The target is the halobacterial output domain-containing protein of Natrarchaeobaculum sulfurireducens.

Target sequence: MTDETTHPESEPFWLPAGETSQPVTETLHVQFDSETDDLVVTIVEAVATVTDQETLEMEPLFDTIDGSALNELVQSAQDRNQPVEVSFSYQECRITASSSGAVLVEPPDD

Starting nanobody, numbered sequentially like the target: DVQLVESGGGLVQPGGSLRLSCAASESILSLRNVAWYRQGPGEQRELVAVISIRNMPIYADSVKGRFTISRDNAKNMVYLLMSNLRPEDTAVYYCNRNRNAPWGQGTQVTVSS

Folding the sequences together gives this model.
Amino acid sequence: MTDETTHPESEPFWLPAGETSQPVTETLHVQFDSETDDLVVTIVEAVATVTDQETLEMEPLFDTIDGSALNELVQSAQDRNQPVEVSFSYQECRITASSSGAVLVEPPDD
Amino acid sequence: DVQLVESGGGLVQPGGSLRLSCAASESILSLRNVAWYRQGPGEQRELVAVISIRNMPIYADSVKGRFTISRDNAKNMVYLLMSNLRPEDTAVYYCNRNRNAPWGQGTQVTVSS
Repeated sequence: MTDETTHPESEPFWLPAGETSQPVTETLHVQFDSETDDLVVTIVEAVATVTDQETLEMEPLFDTIDGSALNELVQSAQDRNQPVEVSFSYQECRITASSSGAVLVEPPDD
Repeated sequence: DVQLVESGGGLVQPGGSLRLSCAASESILSLRNVAWYRQGPGEQRELVAVISIRNMPIYADSVKGRFTISRDNAKNMVYLLMSNLRPEDTAVYYCNRNRNAPWGQGTQVTVSS
């Protein structure tokens, strides 16, 4: 009788509302402050936000990449003023973490 | 449901600034994310910026460095401060919890001489 179980499908924030036939892809930018922010947390929360997921329901980042090693590399590069970017795929997003303090998230284009 | 109402649009010259407001009918803490979208004349609605419940701002590359999204949980407000506006920023701006929730009326921003 009722459709109380209606599940409005959450769409990623990066797609135009109501568009299903011609996806528009845009690179999303998150700035992190190495003094106050954890890089792994920043990446996971950014992806969760972009994909409209709860972080507890996502695969741990460690299943994709060693987050401690990533953080150490980026921090070492920052300490040396060396521009370094590391790119990988996580939750079907393309992630680029930069020693400049930027995390770029490219949502899936499927 | 929490209703979100946009305001603060107007006519501004290129290079100018404008602050949009998104007022929530209830506590904004009941929403995980609040986002600003825009739709220009004859264009599809596109994401501009998102602010998460943990106060993490995320921007489309086209507005990074020019726009600032923020939230004030005590006032149940989300803001979009737009600086260095360009004619291509002309659009109706909407705030929403995600792209599936009902849309408000939006607020018109026109960047023109």

All structures and binding changes here are computed predictions, not measurements.

The first variant changes the binder's arginine 32 to lysine and serine 52 to histidine. In predicted binding, the advantage goes heavily to the starting design, which remains the template. There, Arg32 in CDR1 forms salt bridges with target Asp52 and Glu54, while Ser52 in CDR2 hydrogen-bonds to target Glu45. Lysine keeps the charge, but histidine may be too bulky for serine's place. The variant finds no reliable pose, so this is only an inference.

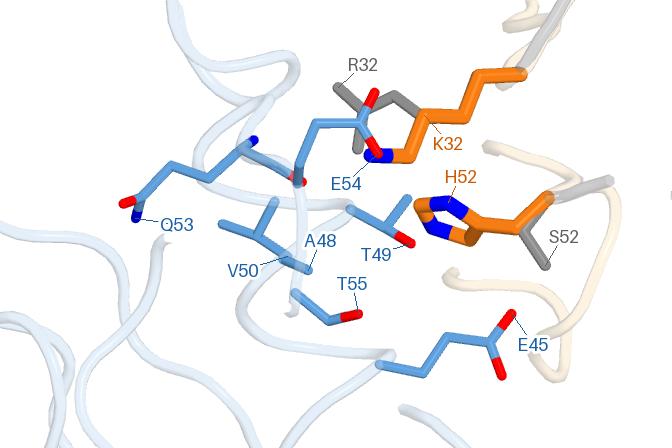
Arginine 32 to lysine and serine 52 to histidine, overlaid on the template's pose near target Glu45, Gln53 and Glu54, with old side chains gray, new ones orange and target residues blue. Each close-up shows one of several predicted models, with close polar atoms joined by dashes; some don't hold up in repeat predictions, and the text doesn't count them.

The binder with arginine 32 to phenylalanine and asparagine 33 to glutamine is predicted to underperform the template. Phe32 cannot form salt bridges and makes no lasting contact, while Gln33 only grazes target Thr49, much as asparagine did. The binder also shifts, pulling its Met56 off target Ala46.

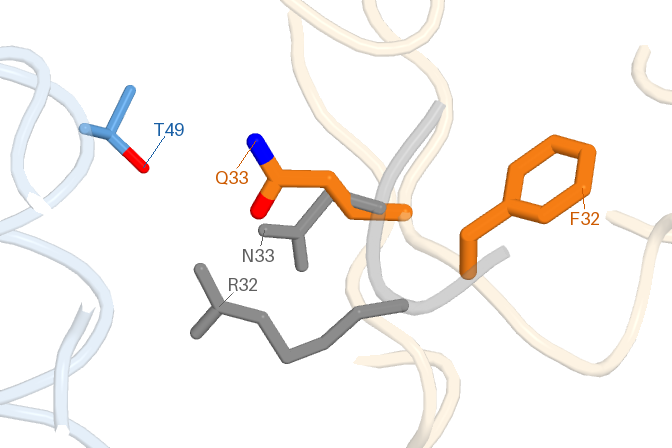
Arginine 32 to phenylalanine and asparagine 33 to glutamine near target Thr49, with the old binder overlaid on the new pose.

With arginine 54 to lysine and methionine 56 to leucine, both in CDR2, predicted binding improves, and this variant becomes the template. Lys54 lies against target Glu45 as arginine did. Leu56 keeps methionine's contacts with target Val30, Glu45 and Ala46 but leaves Thr42. Binder Ser52 now packs against target Thr49, although Arg32 lets go of target Asp52. The less flexible leucine may seat CDR2 better against the target's helix, but the two replacements share the credit.

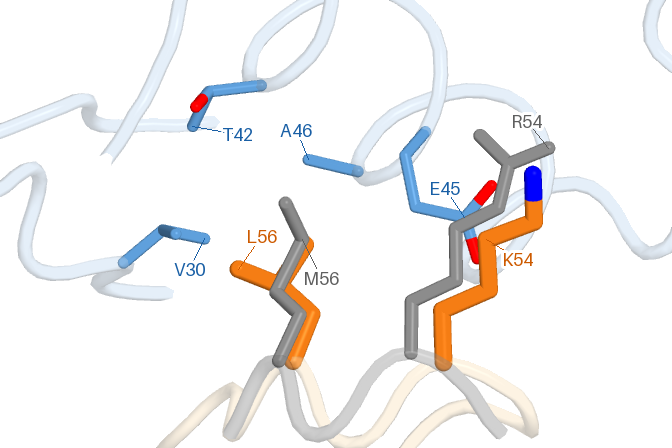
Arginine 54 to lysine and methionine 56 to leucine beside target Val30, Thr42, Glu45 and Ala46.

Leucine 56 to methionine with isoleucine 58 to valine likely binds far worse than the template, and no dependable pose emerges. The template's Ile58, also in CDR2, fills a largely hydrophobic patch between the target's strand (Leu28, Val30) and helix (Ala46, Thr49, Val50). Methionine is tolerated in the starting design, so suspicion falls on the shorter valine or on the combination.

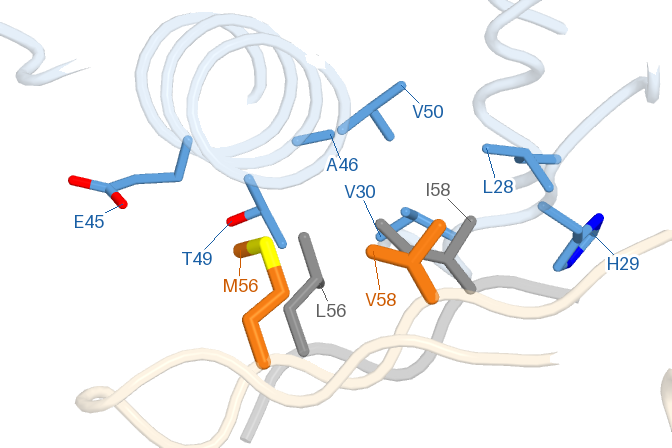
Leucine 56 to methionine and isoleucine 58 to valine near target Leu28, Val30, Ala46 and Thr49.

Introduced alone, leucine 56 to isoleucine severely impairs predicted binding and leaves the binder without a convincing pose. The two side chains are equal in size and similarly hydrophobic, but isoleucine branches next to the backbone. That shape probably fits poorly where leucine meets target Val30, Glu45 and Ala46.

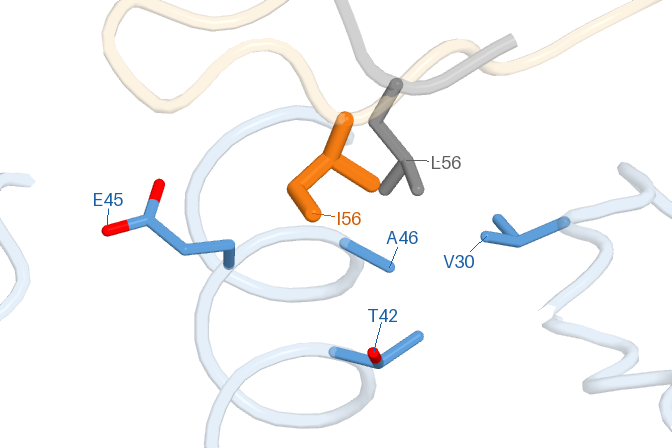
Leucine 56 to isoleucine beside target Val30, Glu45 and Ala46.

Lysine 54 to tyrosine with arginine 99 to valine sends predicted binding sharply down. Tyr54 hardly reaches target Glu45. In CDR3, Arg99 rests on target Glu11, whereas Val99 only brushes target Pro12, Phe13 and Leu15. The pose moves, costing binder Ser52 its hydrogen bond to target Glu45 and Ile58 its contact with target Ala46. Removing positive charges plausibly hurts against so acidic a protein.

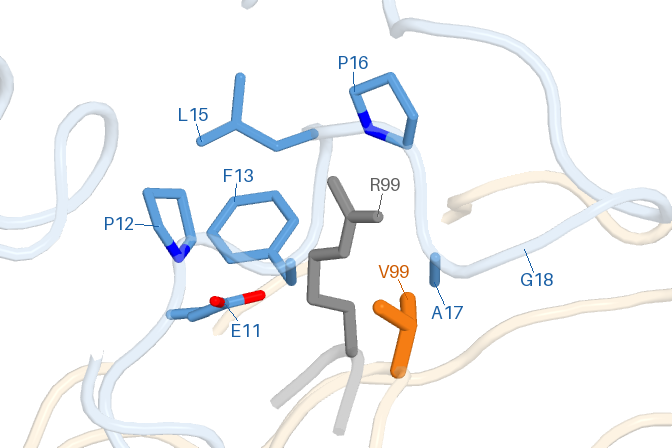
Arginine 99 to valine near target Glu11, Pro12, Phe13 and Leu15.

For isoleucine 58 to valine with arginine 99 to lysine, the predicted advantage lies with the template. The binder repositions, and Lys99 trades arginine's contact with target Glu11 for a salt bridge to target Asp110. Val58 still touches target Leu28, Val30 and Thr49 but loses Ala46 and Val50, suggesting that it underfills the patch.

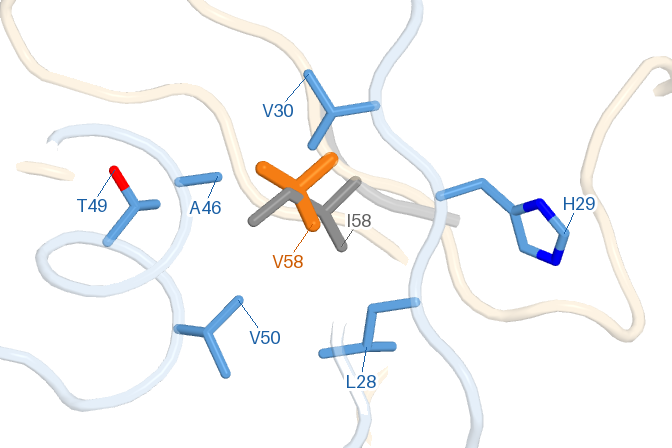
Isoleucine 58 to valine among target Leu28, Val30, Ala46, Thr49 and Val50.

The binder with asparagine 100 to proline, in CDR3, is expected to outbind the template and takes its place. Neither residue does much directly: asparagine skims target Glu11, and proline skims target Pro16. The pose shifts, however. Binder Arg32 gains a salt bridge to target Glu54, Asn33 packs against target Thr49, and framework Arg45 forms a backbone hydrogen bond with target Val24, while Arg99 leaves target Glu11. Proline restricts the backbone and may hold the loop in a shape that favors this arrangement.

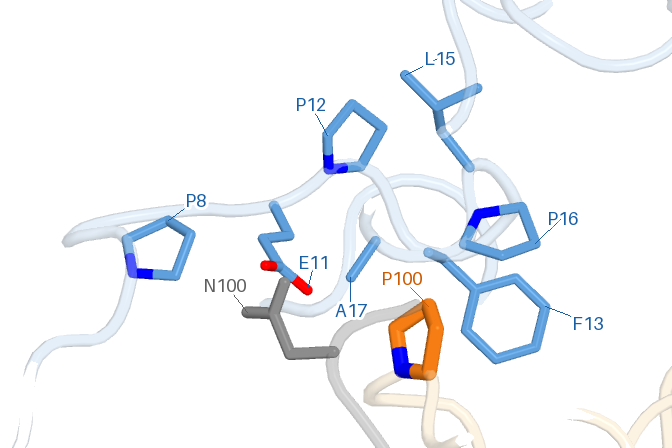
Asparagine 100 to proline near target Glu11 and Pro16.

With isoleucine 58 to phenylalanine and tyrosine 59 to threonine, modelled binding deteriorates greatly, and no pose is trustworthy. In the template, CDR2's Tyr59 pairs with target His29 through the backbone, which threonine could in principle also do. A rigid ring crowding the patch around target Leu28 and Ala46 is a plausible cause, though it is not tested separately.

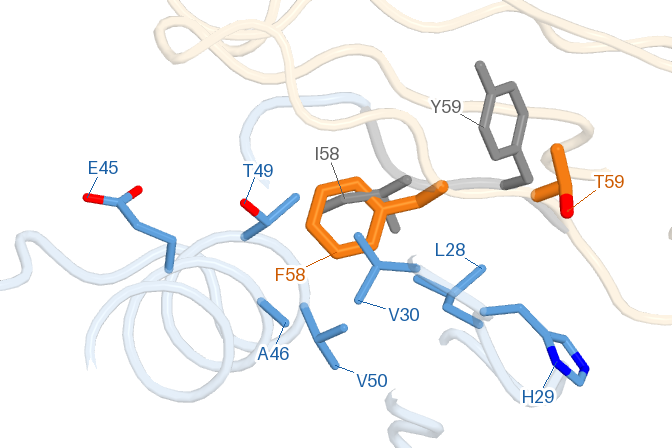
Isoleucine 58 to phenylalanine and tyrosine 59 to threonine near target Leu28, His29, Val30 and Ala46.

Proline 100 to phenylalanine likely binds far worse than the template. The new ring finds no stable partner. Binder Arg32 and Arg99 lose their salt bridges to target Glu54 and Asp52, respectively, and Asn33 comes off target Thr49. These distant losses support the idea that position 100 acts through loop shape.

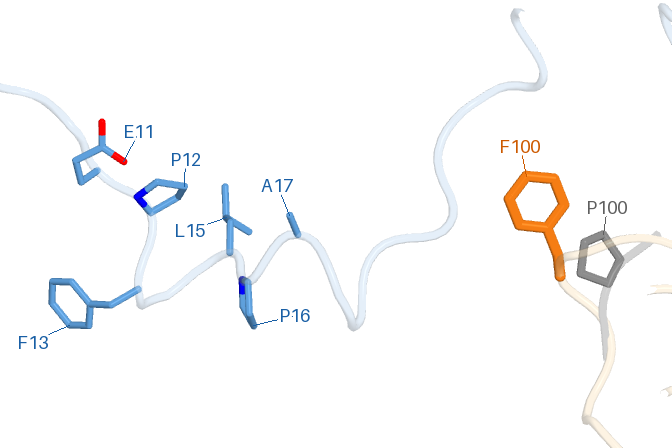
Proline 100 to phenylalanine near target Phe13, Leu15 and Pro16.

Leucine 56 to phenylalanine impairs predicted binding. Phe56 retains target Val30, Glu45 and Ala46 and adds Thr42. Binder Arg32 gains a hydrogen bond to the backbone of target Asp52, and Asn33 swaps packing on target Thr49 for a hydrogen bond. The contacts do not explain the decline, a reminder that touching more need not mean fitting better.

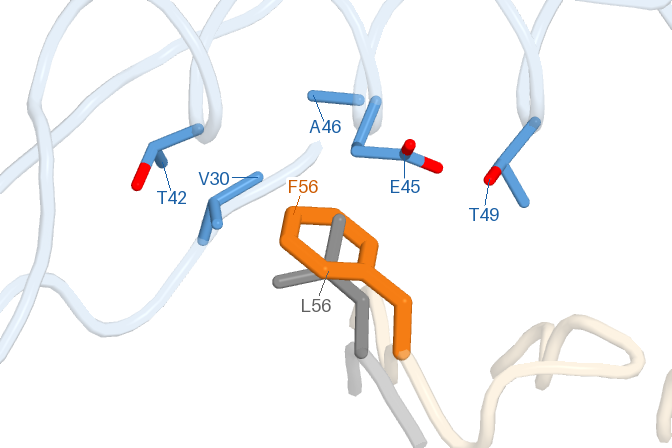
Leucine 56 to phenylalanine beside target Val30, Thr42, Glu45 and Ala46.

Isoleucine 58 to valine with proline 100 to asparagine brings predicted binding far down, with no settled pose. The variant gives up the proline that helped earlier and shortens the side chain lying on target Leu28, Val30, Ala46 and Thr49. Both replacements may contribute.

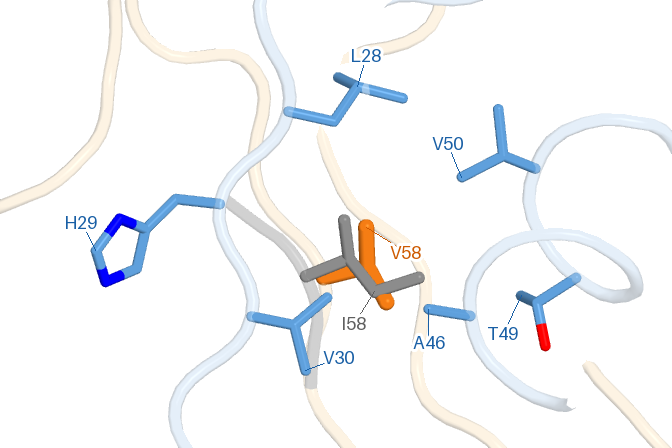
Isoleucine 58 to valine near target Leu28, Val30, Ala46 and Thr49.

For tyrosine 59 to arginine, the prediction favors the template. The backbone hydrogen bond to target His29 survives, but the one between binder Arg45 and target Val24 disappears. Tyrosine may help support the binder's own structure, and added positive charge is evidently not useful everywhere.

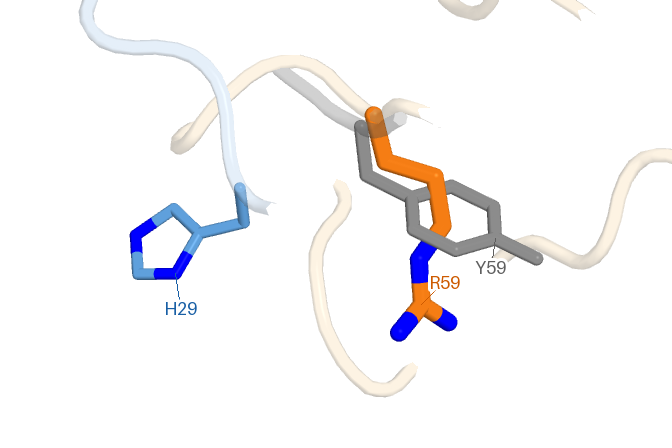
Tyrosine 59 to arginine beside target His29.

The binder with isoleucine 58 to tyrosine and tyrosine 59 to arginine is predicted to fall far short of the template, and it has no credible pose. Arg59 alone costs less and preserves the pairing with target His29, so the extra damage points to Tyr58. Its large ring and hydroxyl probably suit the patch at target Leu28 and Val30 poorly.

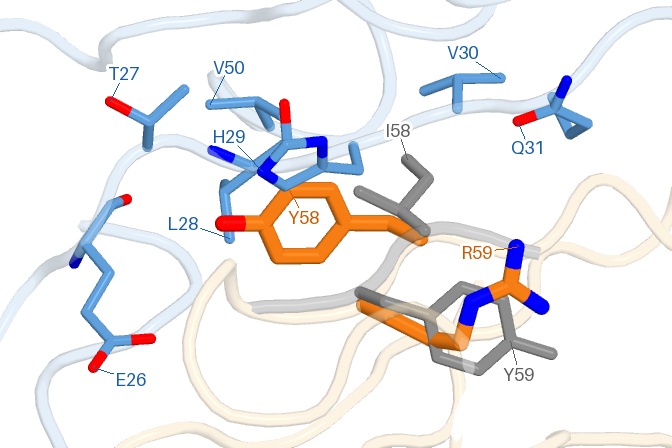
Isoleucine 58 to tyrosine and tyrosine 59 to arginine, overlaid on the template's pose near target Leu28, His29 and Val30.

With serine 52 to leucine and leucine 56 to glycine, computed binding drops steeply, and the pose is uncertain. Leu52 cannot make serine's hydrogen bond to target Glu45 and may crowd target Thr49. Gly56 has no side chain to cover target Val30 and Ala46. Either could account for the loss.

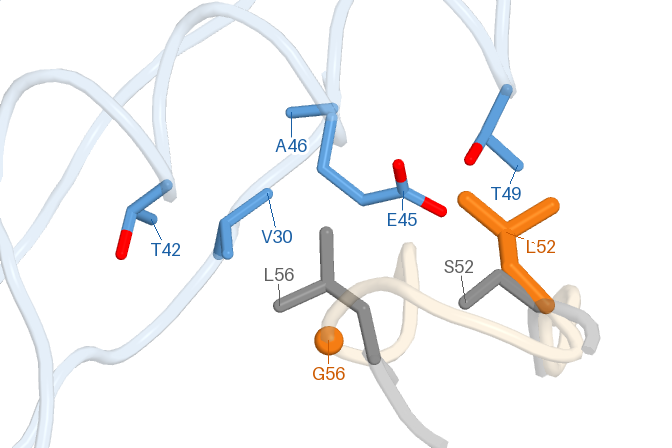
Serine 52 to leucine and leucine 56 to glycine, overlaid on the template's pose near target Val30, Glu45, Ala46 and Thr49.

Isoleucine 58 to threonine with asparagine 98 to aspartate is likely much worse at binding than the template, and it yields no reliable pose. Threonine offers the hydrophobic patch a smaller, polar side chain. In CDR3, Asn98 lightly touches target Asp52, so an aspartate there could bring like charges together.

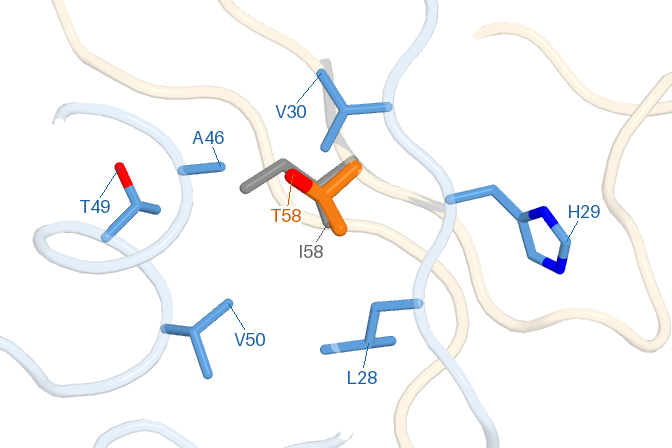
Isoleucine 58 to threonine, overlaid on the template's pose among target Leu28, Val30, Ala46 and Thr49.

Together, arginine 32 to isoleucine and proline 57 to threonine improve predicted binding, and both are kept. Ile32 makes no persistent contact, giving up the salt bridges to target Asp52 and Glu54. In CDR2, Pro57 only grazes target His29 and Val30, whereas Thr57 forms a backbone hydrogen bond with target Gln31. As the pose shifts, binder Leu47 settles on target Val24, while Asn33 leaves target Thr49 and Arg45 loses its bond to target Val24. Threonine has the backbone NH that proline lacks, so extended pairing along the target's strand is a plausible explanation, though neither replacement is tested alone.

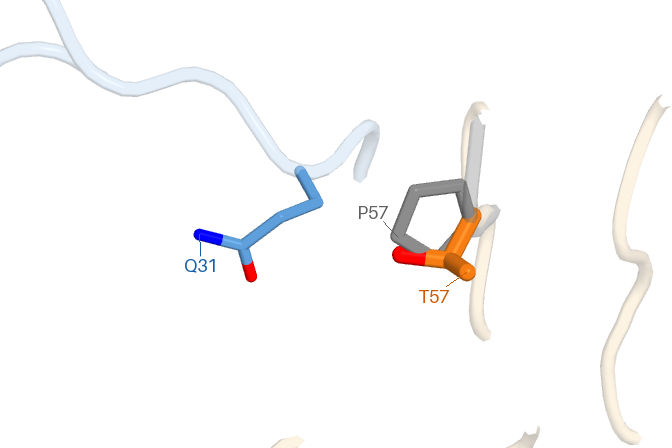
Proline 57 to threonine beside target Gln31.

This last variant is the best overall, with a confidently modelled interface and far better predicted binding than the start. It carries Ile32, Lys54, Leu56, Thr57 and Pro100.

Final sequence: DVQLVESGGGLVQPGGSLRLSCAASESILSLINVAWYRQGPGEQRELVAVISIKNLTIYADSVKGRFTISRDNAKNMVYLLMSNLRPEDTAVYYCNRNRPAPWGQGTQVTVSS

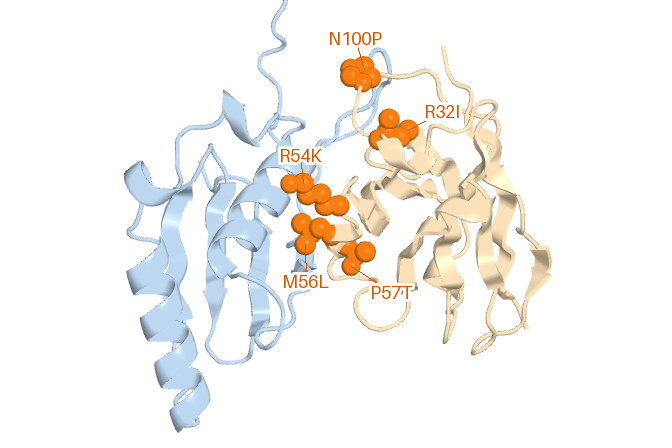
The final complex, with the target pale blue, the binder pale orange and side chains that differ from the start as orange spheres.

The predictions favor a binder that pairs with the target's strand and packs against the neighboring helix. Backbone hydrogen bonds run from binder Thr57, Tyr59 and Asp61 to target Gln31, His29 and Thr27, respectively, so position 57 appears to want a free backbone NH. Ile58 and Leu56 supply closely fitted aliphatic side chains for the surface around target Leu28, Val30, Ala46 and Thr49. Around them, the favored residues are a small serine at 52, a lysine at 54 that forms a salt bridge with target Glu45, a neutral asparagine at 98 that hydrogen-bonds to target Asp52, and a proline at 100. Arginine is retained at 99 but proves dispensable at 32.

The predictions argue against isoleucine or phenylalanine at 56, arginine at 59 and phenylalanine at 100. They also disfavor smaller, polar or aromatic residues at 58, bulk at 52 and negative charge at 98, although that evidence comes only from paired replacements.